The patch of target that this binder covered was mostly strands and loops, with greasy aromatic and proline surface lying among charges of both signs. The target was a DUF985 domain-containing protein, and the binder was a 64-residue minibinder. Structures and outcomes alike were computed predictions, and no experiment has tested them.

Target sequence: MGERPELAAVLDMQPHPEGGWYRETWRSPVEFTPSGYGDTRAAATSIHFLLLPGERSAPHTVRSDELWFWHRGGPLLLNIDGEEIVLGPDVEHGQLLQAVVPGGVSQAARPAGDEYVLVSCIVSPGFDFADFRLD

Starting binder sequence: RLRPDQMTPAQKAAAVLEMARGLAEAYVEAARRTGDLEELRERLENLADWVEFNLEHNRADPPQ

Backbone model:
Amino acid sequence: MGERPELAAVLDMQPHPEGGWYRETWRSPVEFTPSGYGDTRAAATSIHFLLLPGERSAPHTVRSDELWFWHRGGPLLLNIDGEEIVLGPDVEHGQLLQAVVPGGVSQAARPAGDEYVLVSCIVSPGFDFADFRLD
Amino acid sequence: RLRPDQMTPAQKAAAVLEMARGLAEAYVEAARRTGDLEELRERLENLADWVEFNLEHNRADPPQ
């Protein structure tokens, strides 16, 4: 413990228990009780998420929709229910700047190569641990 | 539900413990389905690191 990458330190990120580094950047002050959730949620929550080469986000499912937004580094391989897409800067050759993982759908992610990847992830309705399942 | 910036250190510690309980339960349940005890061991080690970090830095941010 104590081996925080310099970029994670600059962005004040902490280790994610499922892999990578994160920092909650926003939690909507608007709250409601979405149908089927059984309790209140923020309207949305967001994090910065950093994956270094060799790190990954393990397969998991969140009840809410999750949007991934690529910011910098190398390309990211995002697996959505068995289909792999590439987030990254090369929009002229089919890389995407963002993607939606529908609620209830399995997702996993890893850097495509030897570069780190920095993204934002937005969950709406906002993230609560009750909505999380490992696959 | 209090935001982390609205919590005392004791409230943050309690939130971290409750989240750690939930993660550990999810890890064991996943391992029960897969039989993959090596993956379970790695996840529990990562969980311990996550707890240590939050306690050392006085944080309680949910791991989205």

Two binder helices and both chain ends shared the work. In the starting model, W50 and F53 on helix 2 and L23 on helix 1 covered target residues such as P15, P17 and F129. R1 and R3, in the leading loop, reached D128 and the R27–S28 backbone. In the closing loop, R59 paired with D12, while P63 and Q64 lined up along H16. This design was the first current lead.

## Mutant 1: R3L + P63Y

If R3L + P63Y was engineered into this binder, the target was predicted to find it a much looser partner, so the current lead stayed. R3 had hydrogen-bonded through its side chain to the backbone of target R27 and S28; L3 held nothing. P63 had packed on H16, P17 and Y22, with a backbone hydrogen bond to H16, and Y63 lost all of that. The whole pose moved, and R1's salt bridge to D128 went too. Leucine cannot hydrogen-bond through its side chain, which probably hurt, but the two substitutions came together and their shares can't be separated.

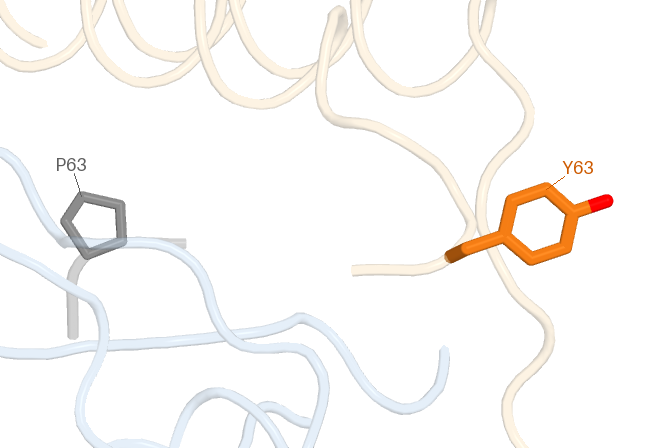
P63Y with the old binder laid onto the new pose, old side chain gray and new one orange; target residues are blue in these close-ups, but none lies close enough to be drawn here. Throughout, dashed lines are the polar contacts of just the one model drawn; the discussion ignores those that don't recur across predictions.

## Mutant 2: R1N + M19R

For the binder in complex with the target, R1N + M19R was predicted to be a strongly affinity-reducing change, and the lead was kept. R1, in the leading loop, had formed a salt bridge with target D128. N1 is neutral and made no lasting contact, a likely part of the loss. On helix 1, R19 did pack on F129, where M19 had only grazed it. Elsewhere, R3 stopped packing on R27, and P63 lost its backbone hydrogen bond to H16.

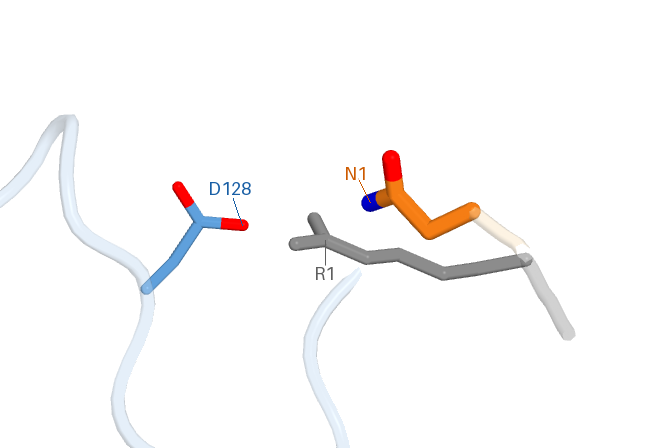
R1N, with target residue D128.

## Mutant 3: A26P + R43H + Q64F

In terms of predicted binding, A26P + R43H + Q64F was a long step backward from the current lead, which remained in place. On helix 2, R43 had paired with target E18 and packed on L134; H43 only brushed P17 and E18. In the closing loop, Q64 had hydrogen-bonded to H16, T45 and the backbone of C121. F64 gave those up for packing on H16, H60, F127 and F132. P26, on helix 1, packed on L134, yet proline fits poorly inside a helix, and that may have contributed. Nothing here singles out one culprit.

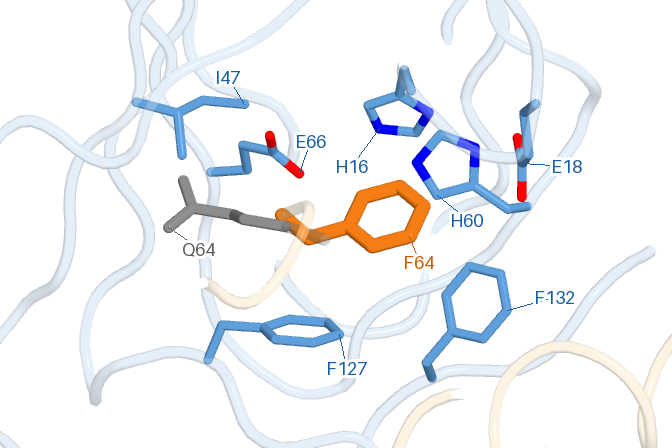
Q64F, with target residues H16, E18, I47, H60, E66, F127 and F132.

## Mutant 4: R3H + N46R + F53L

Predicted binding to the target after R3H + N46R + F53L was tentatively, but greatly, reduced, and the lead held. In the lead, R3 gripped the R27–S28 backbone, N46 packed on P17, and F53 covered M1, R4, Q14 and P15. The model settled on no trustworthy arrangement for this mutant, so the new contacts can't be read and the contacts don't explain the drop.

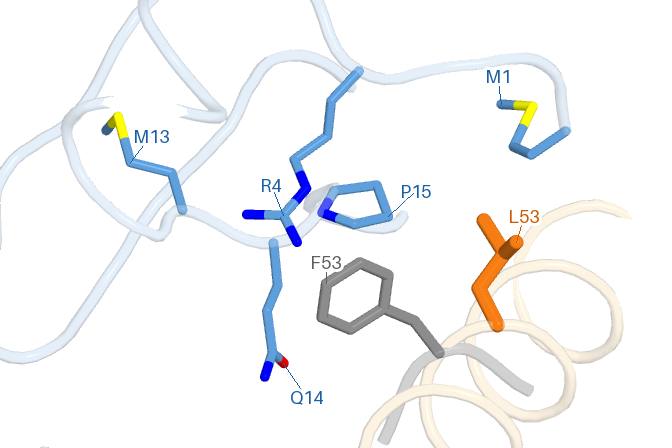
F53L, with target residues M1, R4, M13, Q14 and P15.

## Mutant 5: R3K + Y27F + R59A

If R3K + Y27F + R59A was engineered into this binder, the target was predicted to find it a looser partner, though not drastically so. The lead stayed. K3 still packed on target R27 but lost the hydrogen bonds to the R27 and S28 backbone. On helix 1, F27 kept the packing on E18 and L134 but, lacking the hydroxyl, lost the hydrogen bond to E18. A59 lost both the salt bridge and the backbone hydrogen bond that R59 had made with D12. Three polar links had weakened at once, a reasonable account of the loss as a whole.

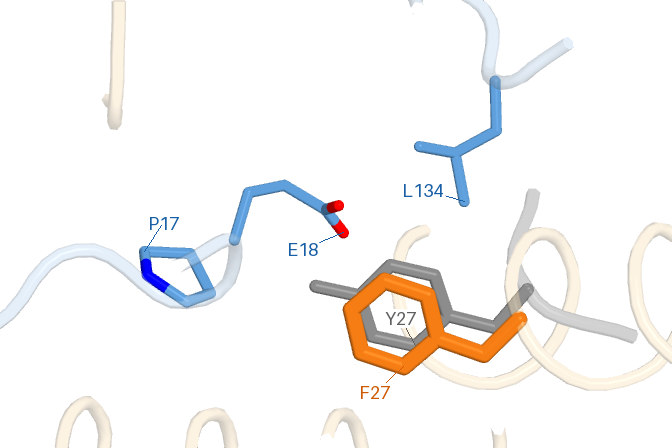
Y27F, with target residues P17, E18 and L134.

## Mutant 6: R1S + Q64T

For the binder in complex with the target, R1S + Q64T was predicted to be a strongly affinity-reducing change, so the lead was unchanged. S1 carries no charge to pair with D128 and only skimmed R27. T64, shorter than glutamine, held none of the old contacts with H16, T45, I47, C121, V123 and F127. M19 and A26 picked up packing on F129 and F132, which evidently didn't compensate. Both ends of the chain had changed, so the blame stays shared.

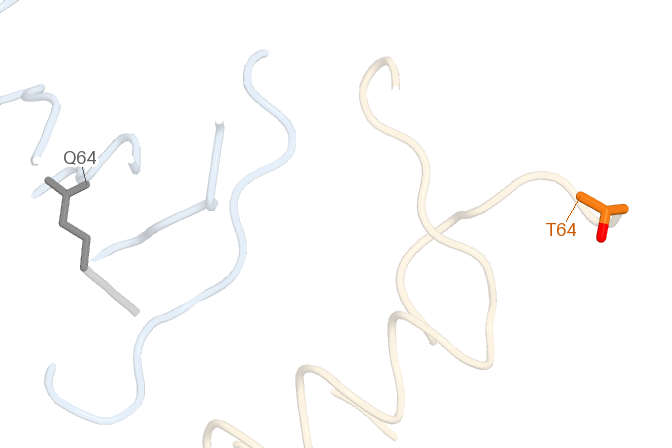
Q64T with the old binder laid onto the new pose; no target residue is close enough to be drawn.

## Mutant 7: R3E + D49H + P62R

In terms of predicted binding, R3E + D49H + P62R was a long step backward from the current lead, which carried on. Before the substitutions, R3 held the R27–S28 backbone, D49 on helix 2 packed on target M1, and P62 in the closing loop packed on F127. Afterwards the modelled complex was too uncertain to interpret, and the cause stays open.

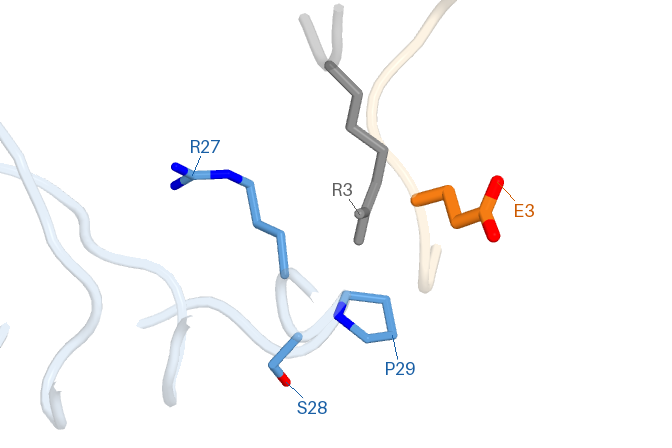
R3E laid onto the earlier design's pose, with target residues R27, S28 and P29.

## Mutant 8: G22A + N46L

Predicted binding to the target after G22A + N46L was, tentatively, unchanged, and the lead was retained. On helix 2, N46 had packed on P17; L46 packed on P17 and E18. On helix 1, G22 had only grazed F129, and A22 made no lasting contact. Position 46 seemed able to take a greasy side chain, perhaps because its main neighbor, P17, is itself nonpolar.

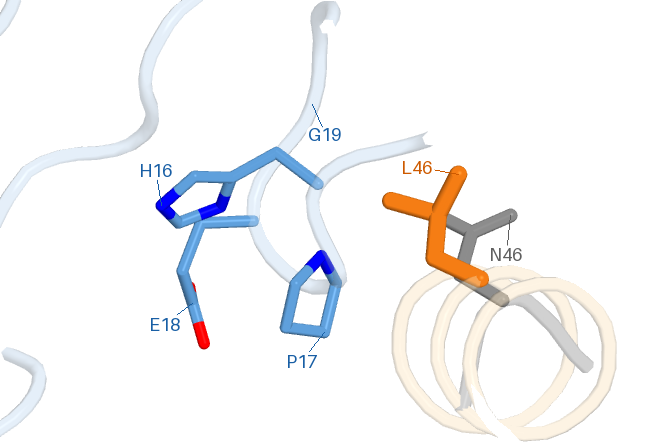
N46L, with target residues H16, P17, E18 and G19.

## Mutant 9: W50I + F53G

If W50I + F53G was engineered into this binder, the target was predicted to find it a far looser partner, and the lead stood. W50 had packed on P17 and hydrogen-bonded to Q14 and Y22, while F53 had covered M1, R4, Q14 and P15. The model offered no dependable pose to replace this. Losing two aromatic side chains from the middle of helix 2 is a plausible reason, though the new contacts can't confirm it.

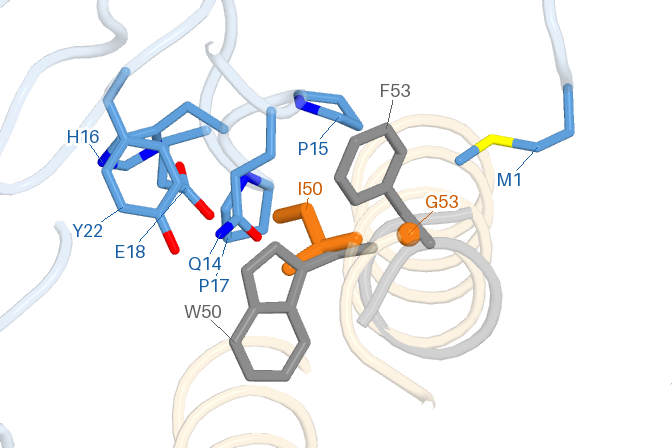
W50I and F53G laid onto the earlier design's pose, with target residues M1, Q14, P15, H16, P17, E18 and Y22.

## Mutant 10: F53L + Q64R

For the binder in complex with the target, F53L + Q64R was predicted to be a strongly affinity-reducing change, and the lead survived. L53 only brushed M1 and P15, and R64 held on to nothing. The pose shifted: M19 gained packing on P17, Y22 and F129, while R1 lost D128 and R3 lost R27. Leucine is smaller than phenylalanine and not aromatic, which fits the thinner contact at 53, but Q64R had changed as well.

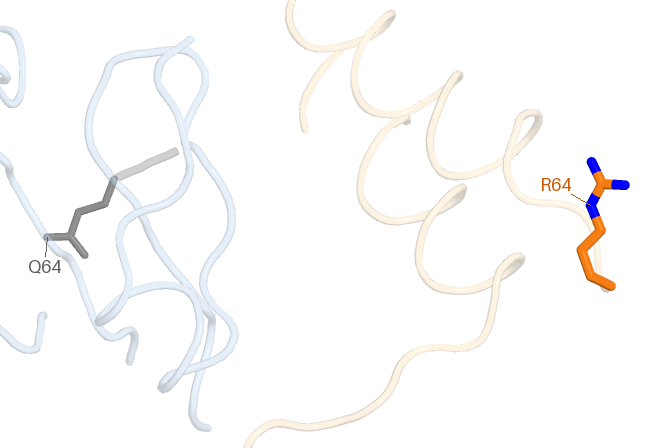
Q64R with the old binder laid onto the new pose; no target residue is close enough to be drawn.

## Mutant 11: D49S + E52A + D61A

In terms of predicted binding, D49S + E52A + D61A was neither a gain nor a loss relative to the current lead, which was kept. In the closing loop, D61 had sat near target E24, two negative charges together. A61 removed that clash and kept the backbone hydrogen bond to Y22. On helix 2, S49 gave up packing on M1, and A52 lost only a glancing touch there. R3's packing on R27 also disappeared, so relief at 61 may have been offset elsewhere.

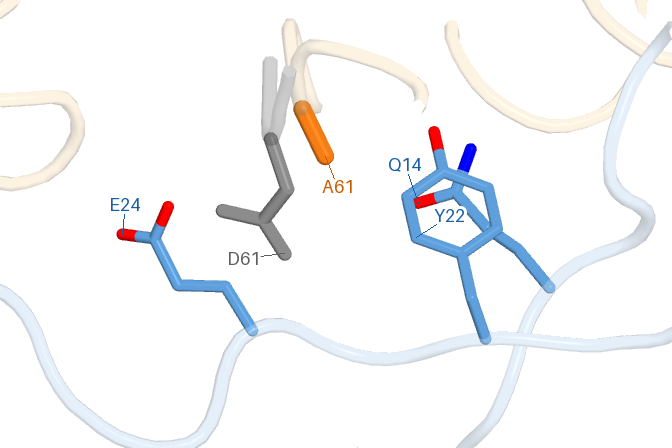
D61A, with target residues Q14, Y22 and E24.

## Mutant 12: A13R + A20G + L23M

Predicted binding to the target after A13R + A20G + L23M was, tentatively, unchanged, so the lead remained. All three sit on helix 1. Positions 13 and 20 made no lasting contact before or after. M23 packed on P17 and F129 just as L23 had, one flexible greasy side chain standing in for another, which fits the flat result.

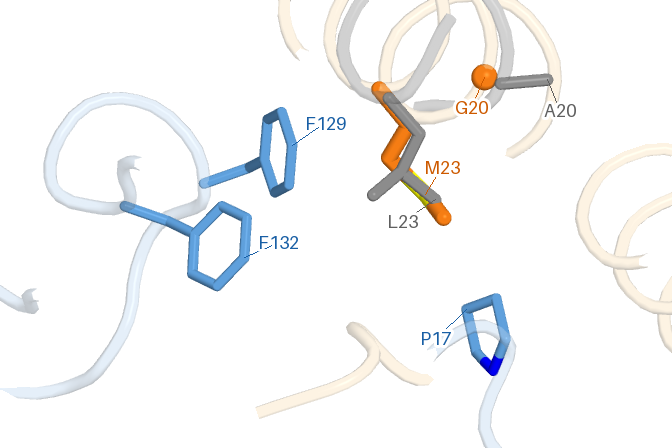
L23M and A20G, with target residues P17, F129 and F132.

## Mutant 13: R1A + N54D + R59A

If R1A + N54D + R59A was engineered into this binder, the target was predicted to find it a far looser partner, and the lead stayed put. R1 had paired with D128, N54 on helix 2 had hydrogen-bonded to Q14, and R59 had paired with D12. No reliable pose emerged. Alanine cannot form either salt bridge, a likely contribution, but the effect of N54D can't be pulled out.

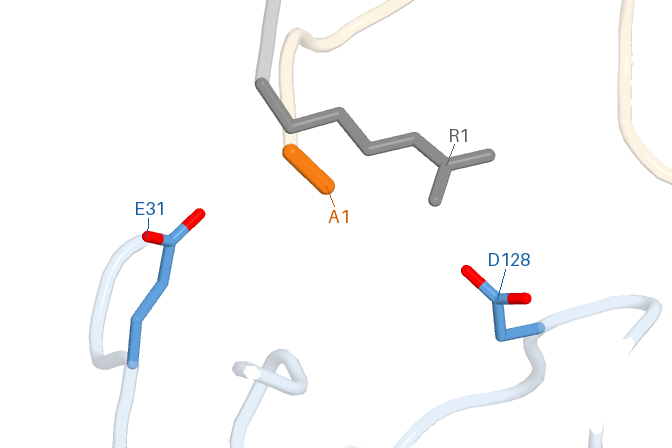
R1A, with target residues E31 and D128.

## Mutant 14: W50M + E52L + Q64F

For the binder in complex with the target, W50M + E52L + Q64F was predicted to be an affinity-reducing change, and the lead held its place. M50 still packed on P17 but lost the hydrogen bonds to Q14 and Y22. F64 again exchanged its hydrogen bonds for packing on H16, H60, F127 and F132. L52 only touched M1 in passing, as E52 had. The lost polar contacts probably outweighed the added greasy ones.

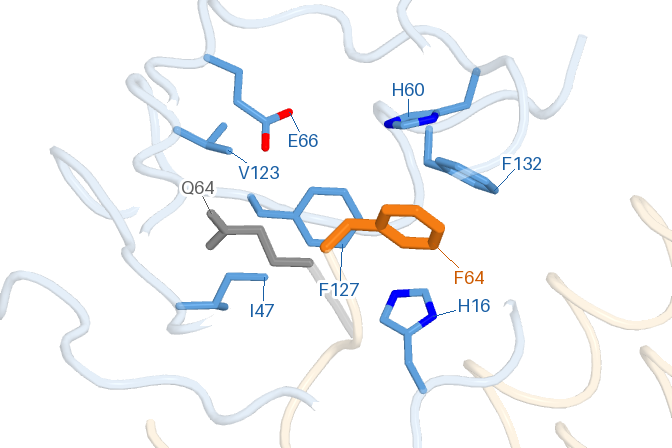
Q64F, with target residues H16, I47, H60, E66, V123, F127 and F132.

## Mutant 15: L23Y + N46R + E52R

In terms of predicted binding, L23Y + N46R + E52R was an improvement over the current lead, and all three substitutions were carried forward in a new lead. On helix 1, Y23 kept L23's packing on P17 and F129 and added F132. On helix 2, R46 kept the packing on P17 and added a side-chain hydrogen bond to its backbone. R52 still only grazed M1. The larger aromatic at 23 suits an aromatic neighborhood, though the gain belongs to the set.

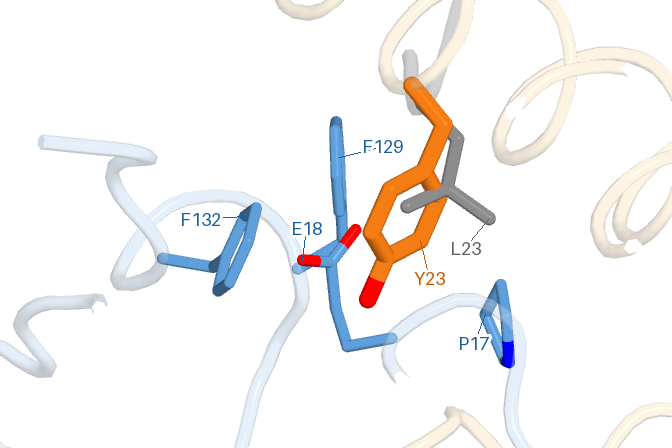
L23Y, with target residues P17, E18, F129 and F132.

## Mutant 16: A26L + D61A

Predicted binding to the target after A26L + D61A was, tentatively, improved, and both substitutions joined the lead. A26 had barely met L134; on the same helix, L26 packed on F129 and F132. A61 kept the backbone hydrogen bond to Y22 and the packing on E24 without the like charge. More greasy surface at 26 is the likelier source, since D61A had also appeared in a mutant with no net change, but that one carried other substitutions.

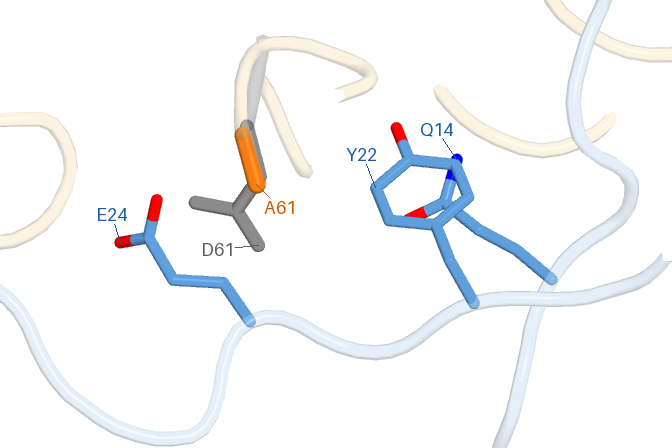
D61A, with target residues Q14, Y22 and E24.

## The final design

The overall best was the lead carrying L23Y, A26L, N46R, E52R and D61A, predicted to bind far better than the starting design.

Final binder sequence: RLRPDQMTPAQKAAAVLEMARGYAELYVEAARRTGDLEELRERLERLADWVRFNLEHNRAAPPQ

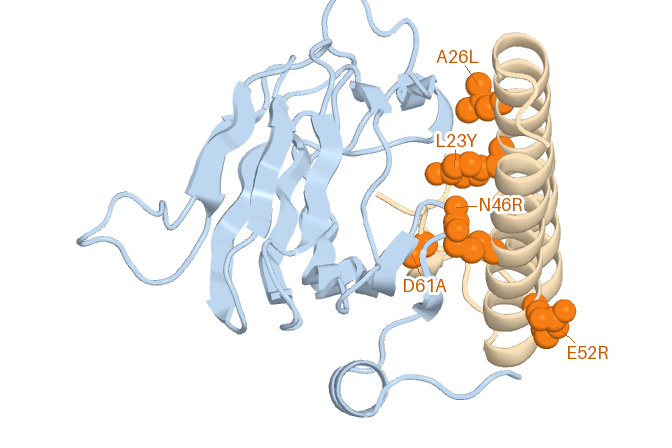
The whole final complex, target pale blue and binder pale orange, with the side chains that differ from the start shown as orange spheres.

## What this target wants

The predictions favored a greasy, partly aromatic center. W50 and F53 belonged there: every smaller replacement appeared in a weaker mutant, always with company. At 23, methionine held level in its set, and tyrosine came with a gain. At 26, leucine looked useful and proline risky.

Around that center, the predictions favored arginine at 1, 3 and 59, facing D128, the R27–S28 backbone and D12. Neutral replacements at 1 and 59 traveled with losses, as did every replacement at 3, lysine included. Q64 was best left alone, since phenylalanine, threonine and arginine all came with losses. Y27, N54 and P63 made useful contacts too, but each was changed only once, alongside others.

Position 46 was more forgiving. Leucine was tolerated, and arginine appeared in one poor mutant and one good one, so its partners mattered. At 61, the predictions favored avoiding a negative charge beside E24, though the benefit was never isolated. Position 52 hardly touched the target, whatever it carried.